Side-chain swaps in a nanobody against ribosomal protein bS6

The target is small ribosomal subunit protein bS6, from Bacteria candidate phyla.

Target sequence: MIMKKYELTILFAKDNKEAESATTAILKGLGVKKIKSNSWGVKPLAYPIKKHTEALYIYFEFEADPKTAKELGLKLKLQENIIRSLLVIAE

Starting nanobody, numbered sequentially along the chain: QVQLQESGGGLVQAGGSLRLSCVASGRTFGLDWRVWFRQAPGKERKFVAAIIRGAPFYAESVKGRFTISRDNAKNTVHLQMNSLKPEDTAVYYCHSVSEEELRAYWGKGTQVTVSS

This is the structural model for those sequences.
Amino acid sequence: MIMKKYELTILFAKDNKEAESATTAILKGLGVKKIKSNSWGVKPLAYPIKKHTEALYIYFEFEADPKTAKELGLKLKLQENIIRSLLVIAE
Amino acid sequence: QVQLQESGGGLVQAGGSLRLSCVASGRTFGLDWRVWFRQAPGKERKFVAAIIRGAPFYAESVKGRFTISRDNAKNTVHLQMNSLKPEDTAVYYCHSVSEEELRAYWGKGTQVTVSS
Repeated sequence: MIMKKYELTILFAKDNKEAESATTAILKGLGVKKIKSNSWGVKPLAYPIKKHTEALYIYFEFEADPKTAKELGLKLKLQENIIRSLLVIAE
Repeated sequence: QVQLQESGGGLVQAGGSLRLSCVASGRTFGLDWRVWFRQAPGKERKFVAAIIRGAPFYAESVKGRFTISRDNAKNTVHLQMNSLKPEDTAVYYCHSVSEEELRAYWGKGTQVTVSS
């Protein structure tokens, strides 16, 4: 099993105070390791996304195998409260 | 495949200014996000500023004092840091994201020390 470093940036509605803890719970439920998170705060969007003109940016770092990262991607697509997510592998 | 190199760190008195630079080399096409983070001793790494597709973003603690800018011709991003405070003391990291590659890149950091 080869562990890789990932960064996940998720955009939530600006008043979603539970967004960080809810996402952390999803990550823990998938068994990812070394979770770190940081709120970047509410920022304007360059263009509206799903009718939102602002978003709360939550940034995560974690370690996982690629199979788990794929499962995370699928699970995040099912979350209606997520405006946008970007999952990248870190070098 | 992408290397990020910070420069411009150092020791400065409170109230002073520094200008950090980060040069990207290697395959630099499509670096959509140019970001600065910092890590104070004993603390987690925190967001400072980003420029994403030309739009600047700032952490509240630095808004009005720091300015991020990008020179695409030189593959360089700058962080102009004015009115520096001792709490700005940290290692400053350059960070970049390519949305096309779904990859993030990190520099090795440059130390900024603000003395009272």

All structures and binding outcomes here are computed predictions, not assay measurements.

We begin with two swaps in the starting nanobody, our parent: R to Y at position 53 and A to P at position 104. Predicted affinity decreases sharply, and no reliable pose emerges. In the parent, A104 makes backbone hydrogen bonds with target I89 and E91. Proline has no amide hydrogen to donate, which makes it the likelier culprit.

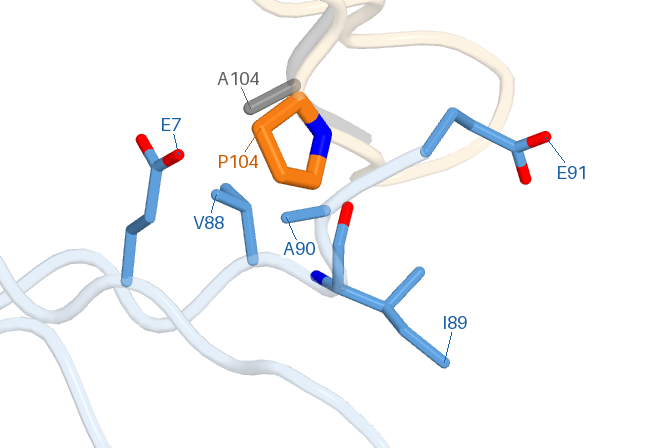
A to P at position 104, overlaid on the parent's pose near target I89, A90 and E91, with the old side chain gray, the new one orange and target residues blue. Dashes in these pictures mark polar contacts in a single prediction; the text counts only contacts that most of the models share.

Next come Y to K at position 58 and R to S at position 103. This design is expected to be a much weaker binder, and its placement is uncertain. Y58 hydrogen-bonds to target K43 through its backbone, while R103 lies against target I89 and forms a salt bridge with E91. Lysine may repel K43, and serine lacks arginine's reach and charge.

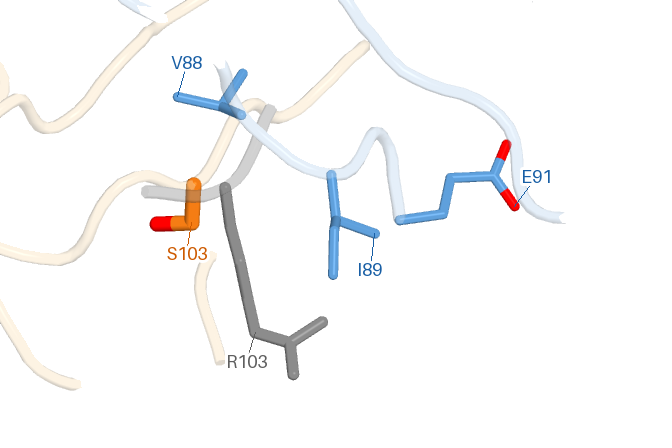
R to S at position 103, beside target V88, I89 and E91.

Now take V to Y at position 97 with L to Q at position 102. The predicted effect is strongly negative, leaving no dependable complex. The parent's V97 grazes target L86 and V88; L102 rests on V88 and pairs its backbone with I89. A bulky tyrosine could crowd this hydrophobic patch.

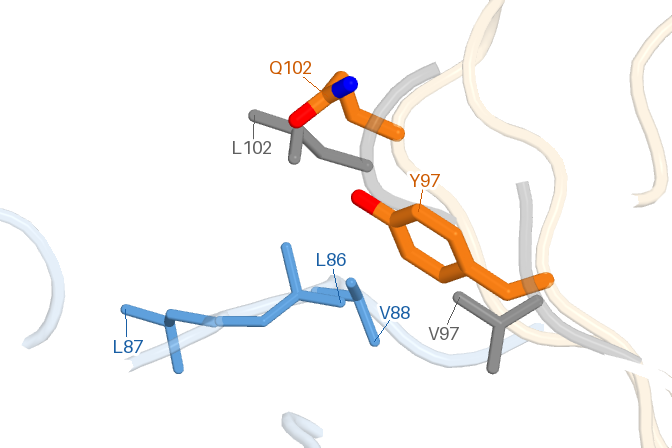
The swaps at positions 97 and 102, overlaid on the parent's pose near target L86, L87 and V88.

With E to I at position 99 and R to Y at position 103, the design underperforms badly in silico. No pose is convincing. Both swaps remove charges from CDR3, so losing the salt bridges to target R84 and E91 is a plausible cause.

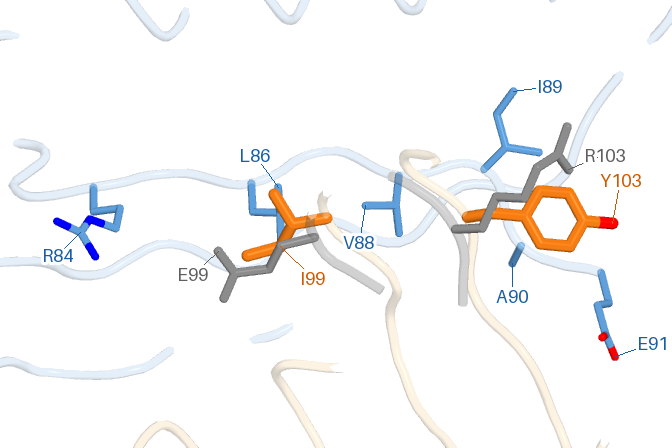
The swaps at positions 99 and 103, with target R84, I89 and E91.

Combining L to V at position 102 with Y to F at position 105 is predicted to weaken binding greatly. The parent's residues lie against target V88 and E91, respectively. Both changes are mild, and without a trustworthy structure the contacts do not explain so large a drop.

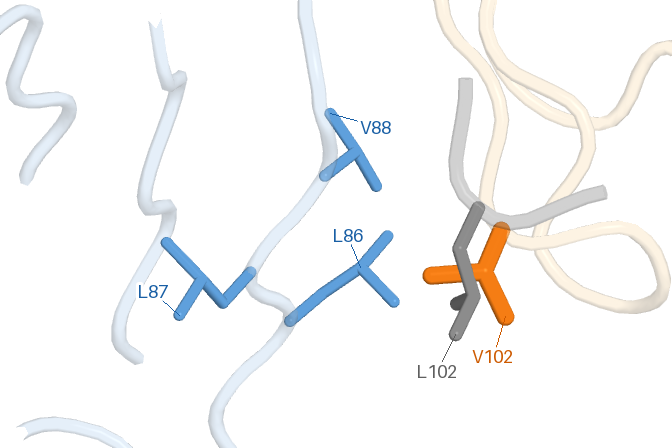
L to V at position 102, near target L86, L87 and V88.

We turn to W to F at position 33 and A to P at position 59. Predicted affinity is essentially unchanged, so the parent stays. The smaller CDR1 ring keeps target T9 and L86 but loses W40, and position 59 has no stable contact either way. Binder I52 and V97 settle against target Y57 and V88, perhaps offsetting that loss and a lost salt bridge between binder R103 and target E91.

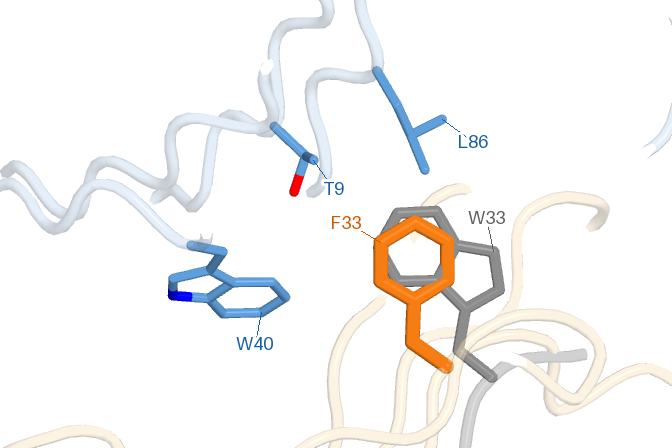
W to F at position 33, among target T9, W40 and L86.

The next design pairs R to Y at position 53 with A to R at position 55, both in CDR2. It outperforms the parent in silico and replaces it. R53 sat near target R84, positive against positive, whereas tyrosine is neutral and only brushes it. R55 reaches target A46, where alanine made no lasting contact. Either change could help, and the tolerance of Y53 further implicates proline in our first design.

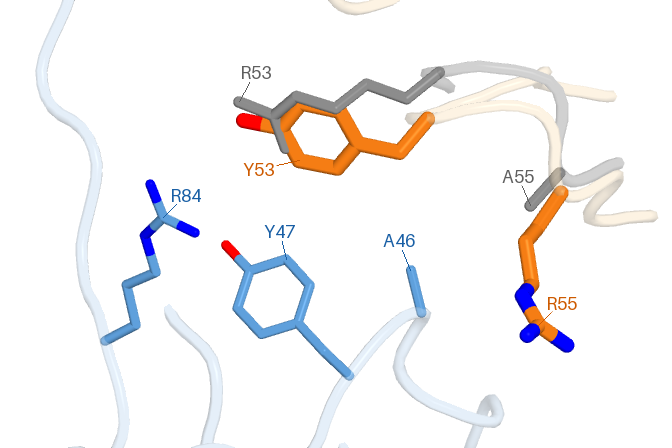
The swaps at positions 53 and 55, near target A46, Y47 and R84.

On this new parent we make E to F at position 99 and R to K at position 103. Predicted affinity decreases steeply, and the pose becomes unreliable. E99 touches target L86 and pairs with R84, and phenylalanine cannot supply that charge. Lysine stays positive but may not reproduce arginine's fit against target I89 and E91.

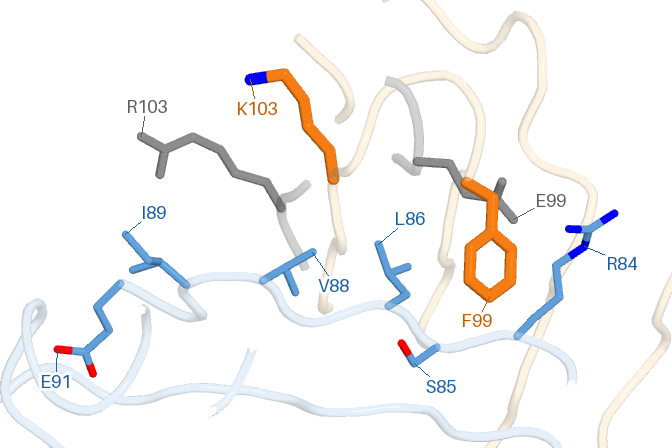
The swaps at positions 99 and 103, with target R84, L86, I89 and E91.

For H to L at position 95 with L to D at position 102, the predicted effect is heavily negative. No credible complex forms in the model. H95 lies against target E7 and hydrogen-bonds to it, a bond leucine's side chain cannot make. Aspartate may also be a poor neighbour for the hydrophobic strand beside position 102.

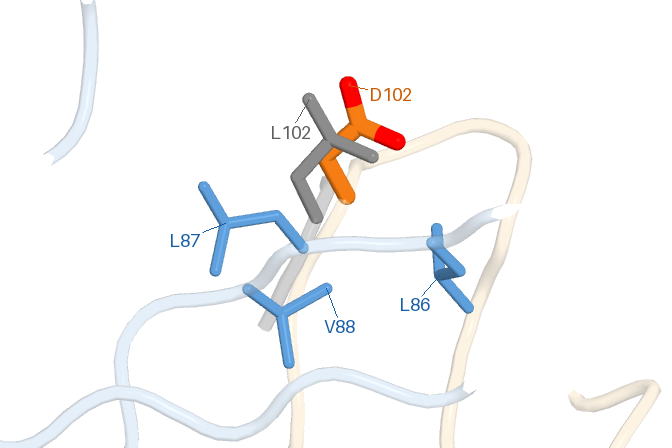
L to D at position 102, near target L86, L87 and V88.

Consider L to F at position 102 and R to H at position 103. We expect a far weaker binder, with no settled pose. Here the parent pairs its backbone with target I89 and extends R103 to E91. Two rings might disturb that arrangement, and histidine is shorter than arginine and mostly uncharged.

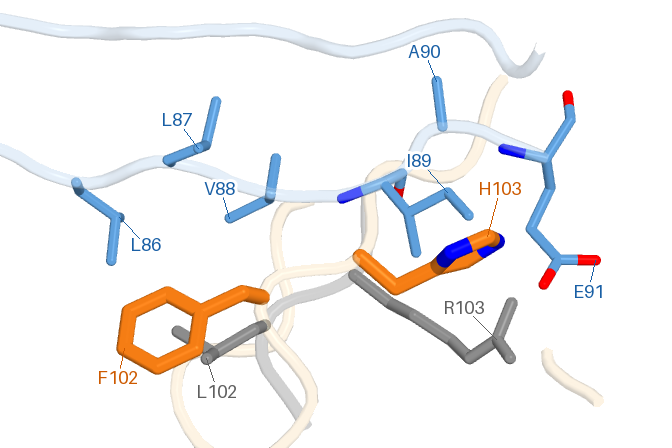
The swaps at positions 102 and 103, overlaid on the parent's pose near target V88, I89 and E91.

Back in CDR2, R to Y at position 55 and F to M at position 57 are predicted to weaken binding markedly. The parent's R55 leans on target A46, and its F57 on target K43 and Y57. Either fit may be spoiled, but the pose is too uncertain to tell.

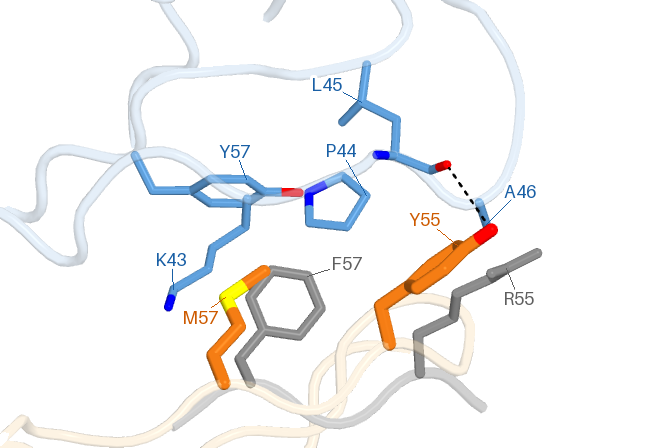
The swaps at positions 55 and 57, near target K43, A46 and Y57.

Then we try Y to E at position 53 with A to H at position 104. The design falls far below the parent in silico and has no clear placement. Glutamate should complement target R84, so suspicion falls on histidine, which may be too large where alanine tucks against target A90.

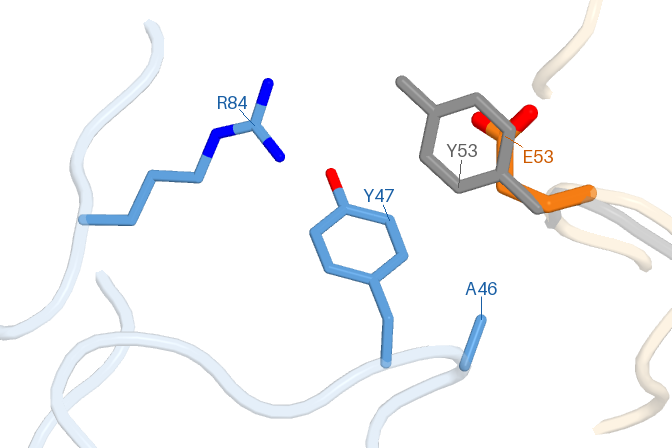
Y to E at position 53, overlaid on the parent's pose near target A46, Y47 and R84.

With F to N at position 57 and H to K at position 95, predicted affinity decreases drastically. Again the pose is doubtful. Asparagine offers less nonpolar surface to target K43 and Y57, and flexible lysine, despite its favorable charge, may not replace histidine's hydrogen bond to target E7.

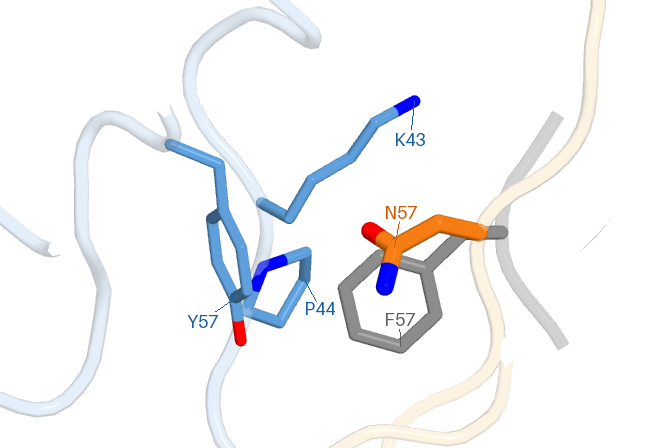
F to N at position 57, beside target K43, P44 and Y57.

The swaps L to A at position 102 and Y to I at position 105 give what is expected to be a much weaker binder. No pose is secure. Alanine could in principle keep the backbone bond to target I89, so the loss may reflect a changed loop shape or the missing ring against target E91.

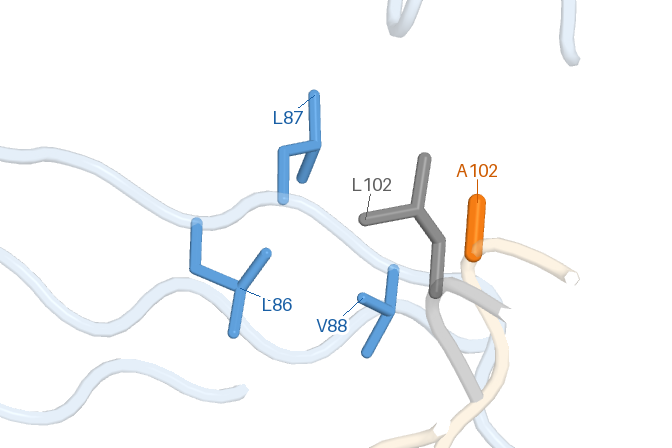
L to A at position 102, near target L86, L87 and V88.

Now we make F to R at position 57 and L to V at position 102. The predicted effect is severely negative, with no reliable complex. Arginine puts a positive charge where phenylalanine met target K43. Valine at 102 has appeared in an earlier large drop too, so either may be responsible.

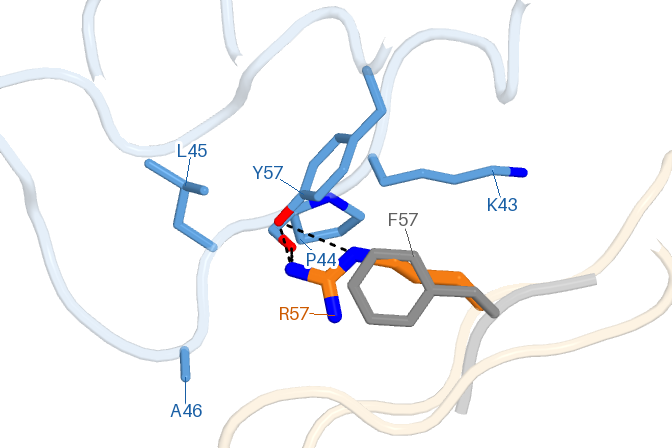
F to R at position 57, near target K43, P44 and Y57.

Next are Y to D at position 53 and F to T at position 57. Predicted affinity increases, and this design becomes the parent. Where tyrosine only skimmed target R84, aspartate forms a salt bridge with it and also lies against target Y47. Threonine hardly reaches target K43, and binder W33 loses target W40, though binder R55 gains target P44. The new charge pairing probably outweighs the lost packing.

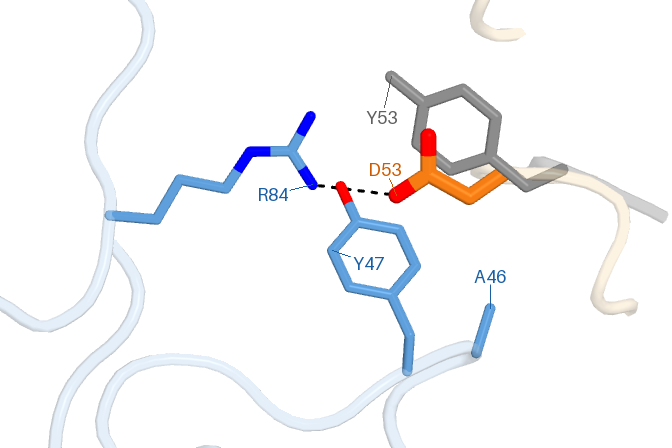
Y to D at position 53, with target A46, Y47 and R84.

From there, D to K at position 53 and R to G at position 55 are predicted to weaken binding. Lysine gives up target Y47 and turns attraction to R84 into a like-charge encounter, while glycine abandons target P44 and A46. Binder T57 moves against target K43, apparently too little to compensate.

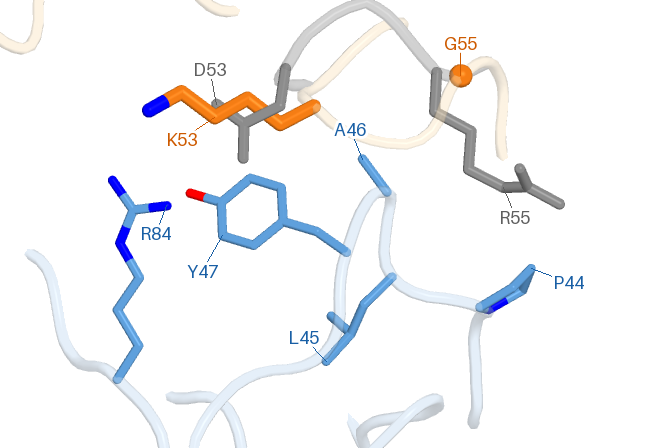
The swaps at positions 53 and 55, near target P44, A46, Y47 and R84.

We then combine T to I at position 57 with L to K at position 102. This design is expected to be a stronger binder and takes over as parent. Threonine only grazed target K43, but isoleucine, also branched yet larger and nonpolar, nestles among target W40, K43, P44 and Y57. Lysine keeps the backbone bond to target I89, so leucine is not essential there. The contacts point to isoleucine, although neither swap is tested alone.

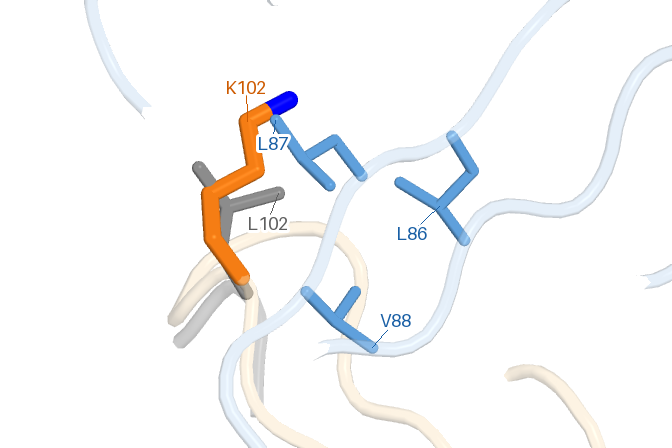
L to K at position 102, near target L86, L87 and V88.

With G to S at position 30 and D to Y at position 53, the predicted effect is neutral, and we keep the parent. Position 30 makes no persistent contact. Tyrosine still lies against target Y47 but loses the hydrogen bond to it, and trades the R84 salt bridge for a hydrogen bond. Binder W33 regains target W40, which may help balance the exchange.

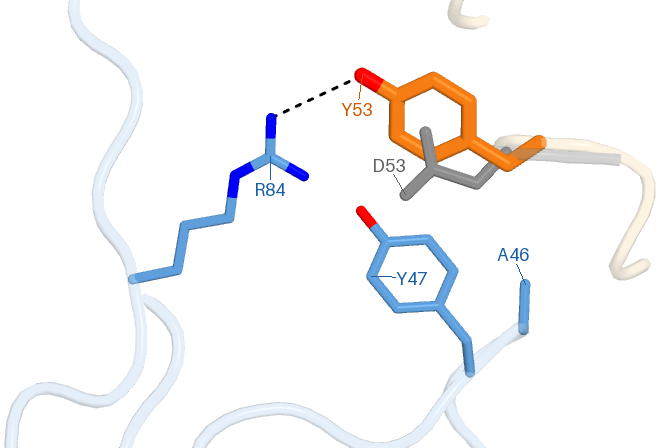
D to Y at position 53, beside target A46, Y47 and R84.

The best design overall carries D53, R55, I57 and K102. It far outperforms the starting nanobody in silico, and its interface is modelled with confidence.

Final sequence: QVQLQESGGGLVQAGGSLRLSCVASGRTFGLDWRVWFRQAPGKERKFVAAIIDGRPIYAESVKGRFTISRDNAKNTVHLQMNSLKPEDTAVYYCHSVSEEEKRAYWGKGTQVTVSS

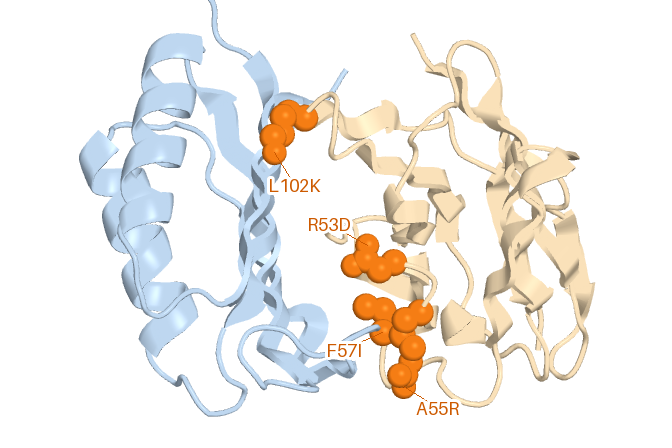
The final complex, with the target pale blue, the binder pale orange and side chains changed from the start as orange spheres.

So what does this target want? In CDR2, the predictions favor aspartate or tyrosine at 53, facing target R84 and Y47, and disfavor a positive charge there. They favor arginine at 55, along target P44 and A46, and branched, nonpolar isoleucine at 57. Designs with methionine, asparagine or arginine at 57 fare poorly.

In CDR3, the predictions favor keeping the backbone pairing of positions 102 and 104 with target I89. That suggests small alanine at 104, avoiding proline and histidine, and leucine or lysine at 102, though the contacts do not explain why lysine is tolerated. They also favor retaining H95 for target E7, E99 for target R84, and R103 against target I89, even though its salt bridge to E91 is absent from the final model. Designs that replace these residues, V97 or Y105 all drop sharply in predicted affinity, but every swap comes in a pair, so individual blame remains an inference.

Around these loops, the modelled interface rests on an aromatic residue at 33 against target T9 and L86, and on the binder's Y58 backbone at target K43. The untested framework contributes too: binder F37 and F47 lie against target Y59 and W40, binder R45 and E60 form salt bridges with target E61 and K43, and binder W106 hydrogen-bonds to target E7.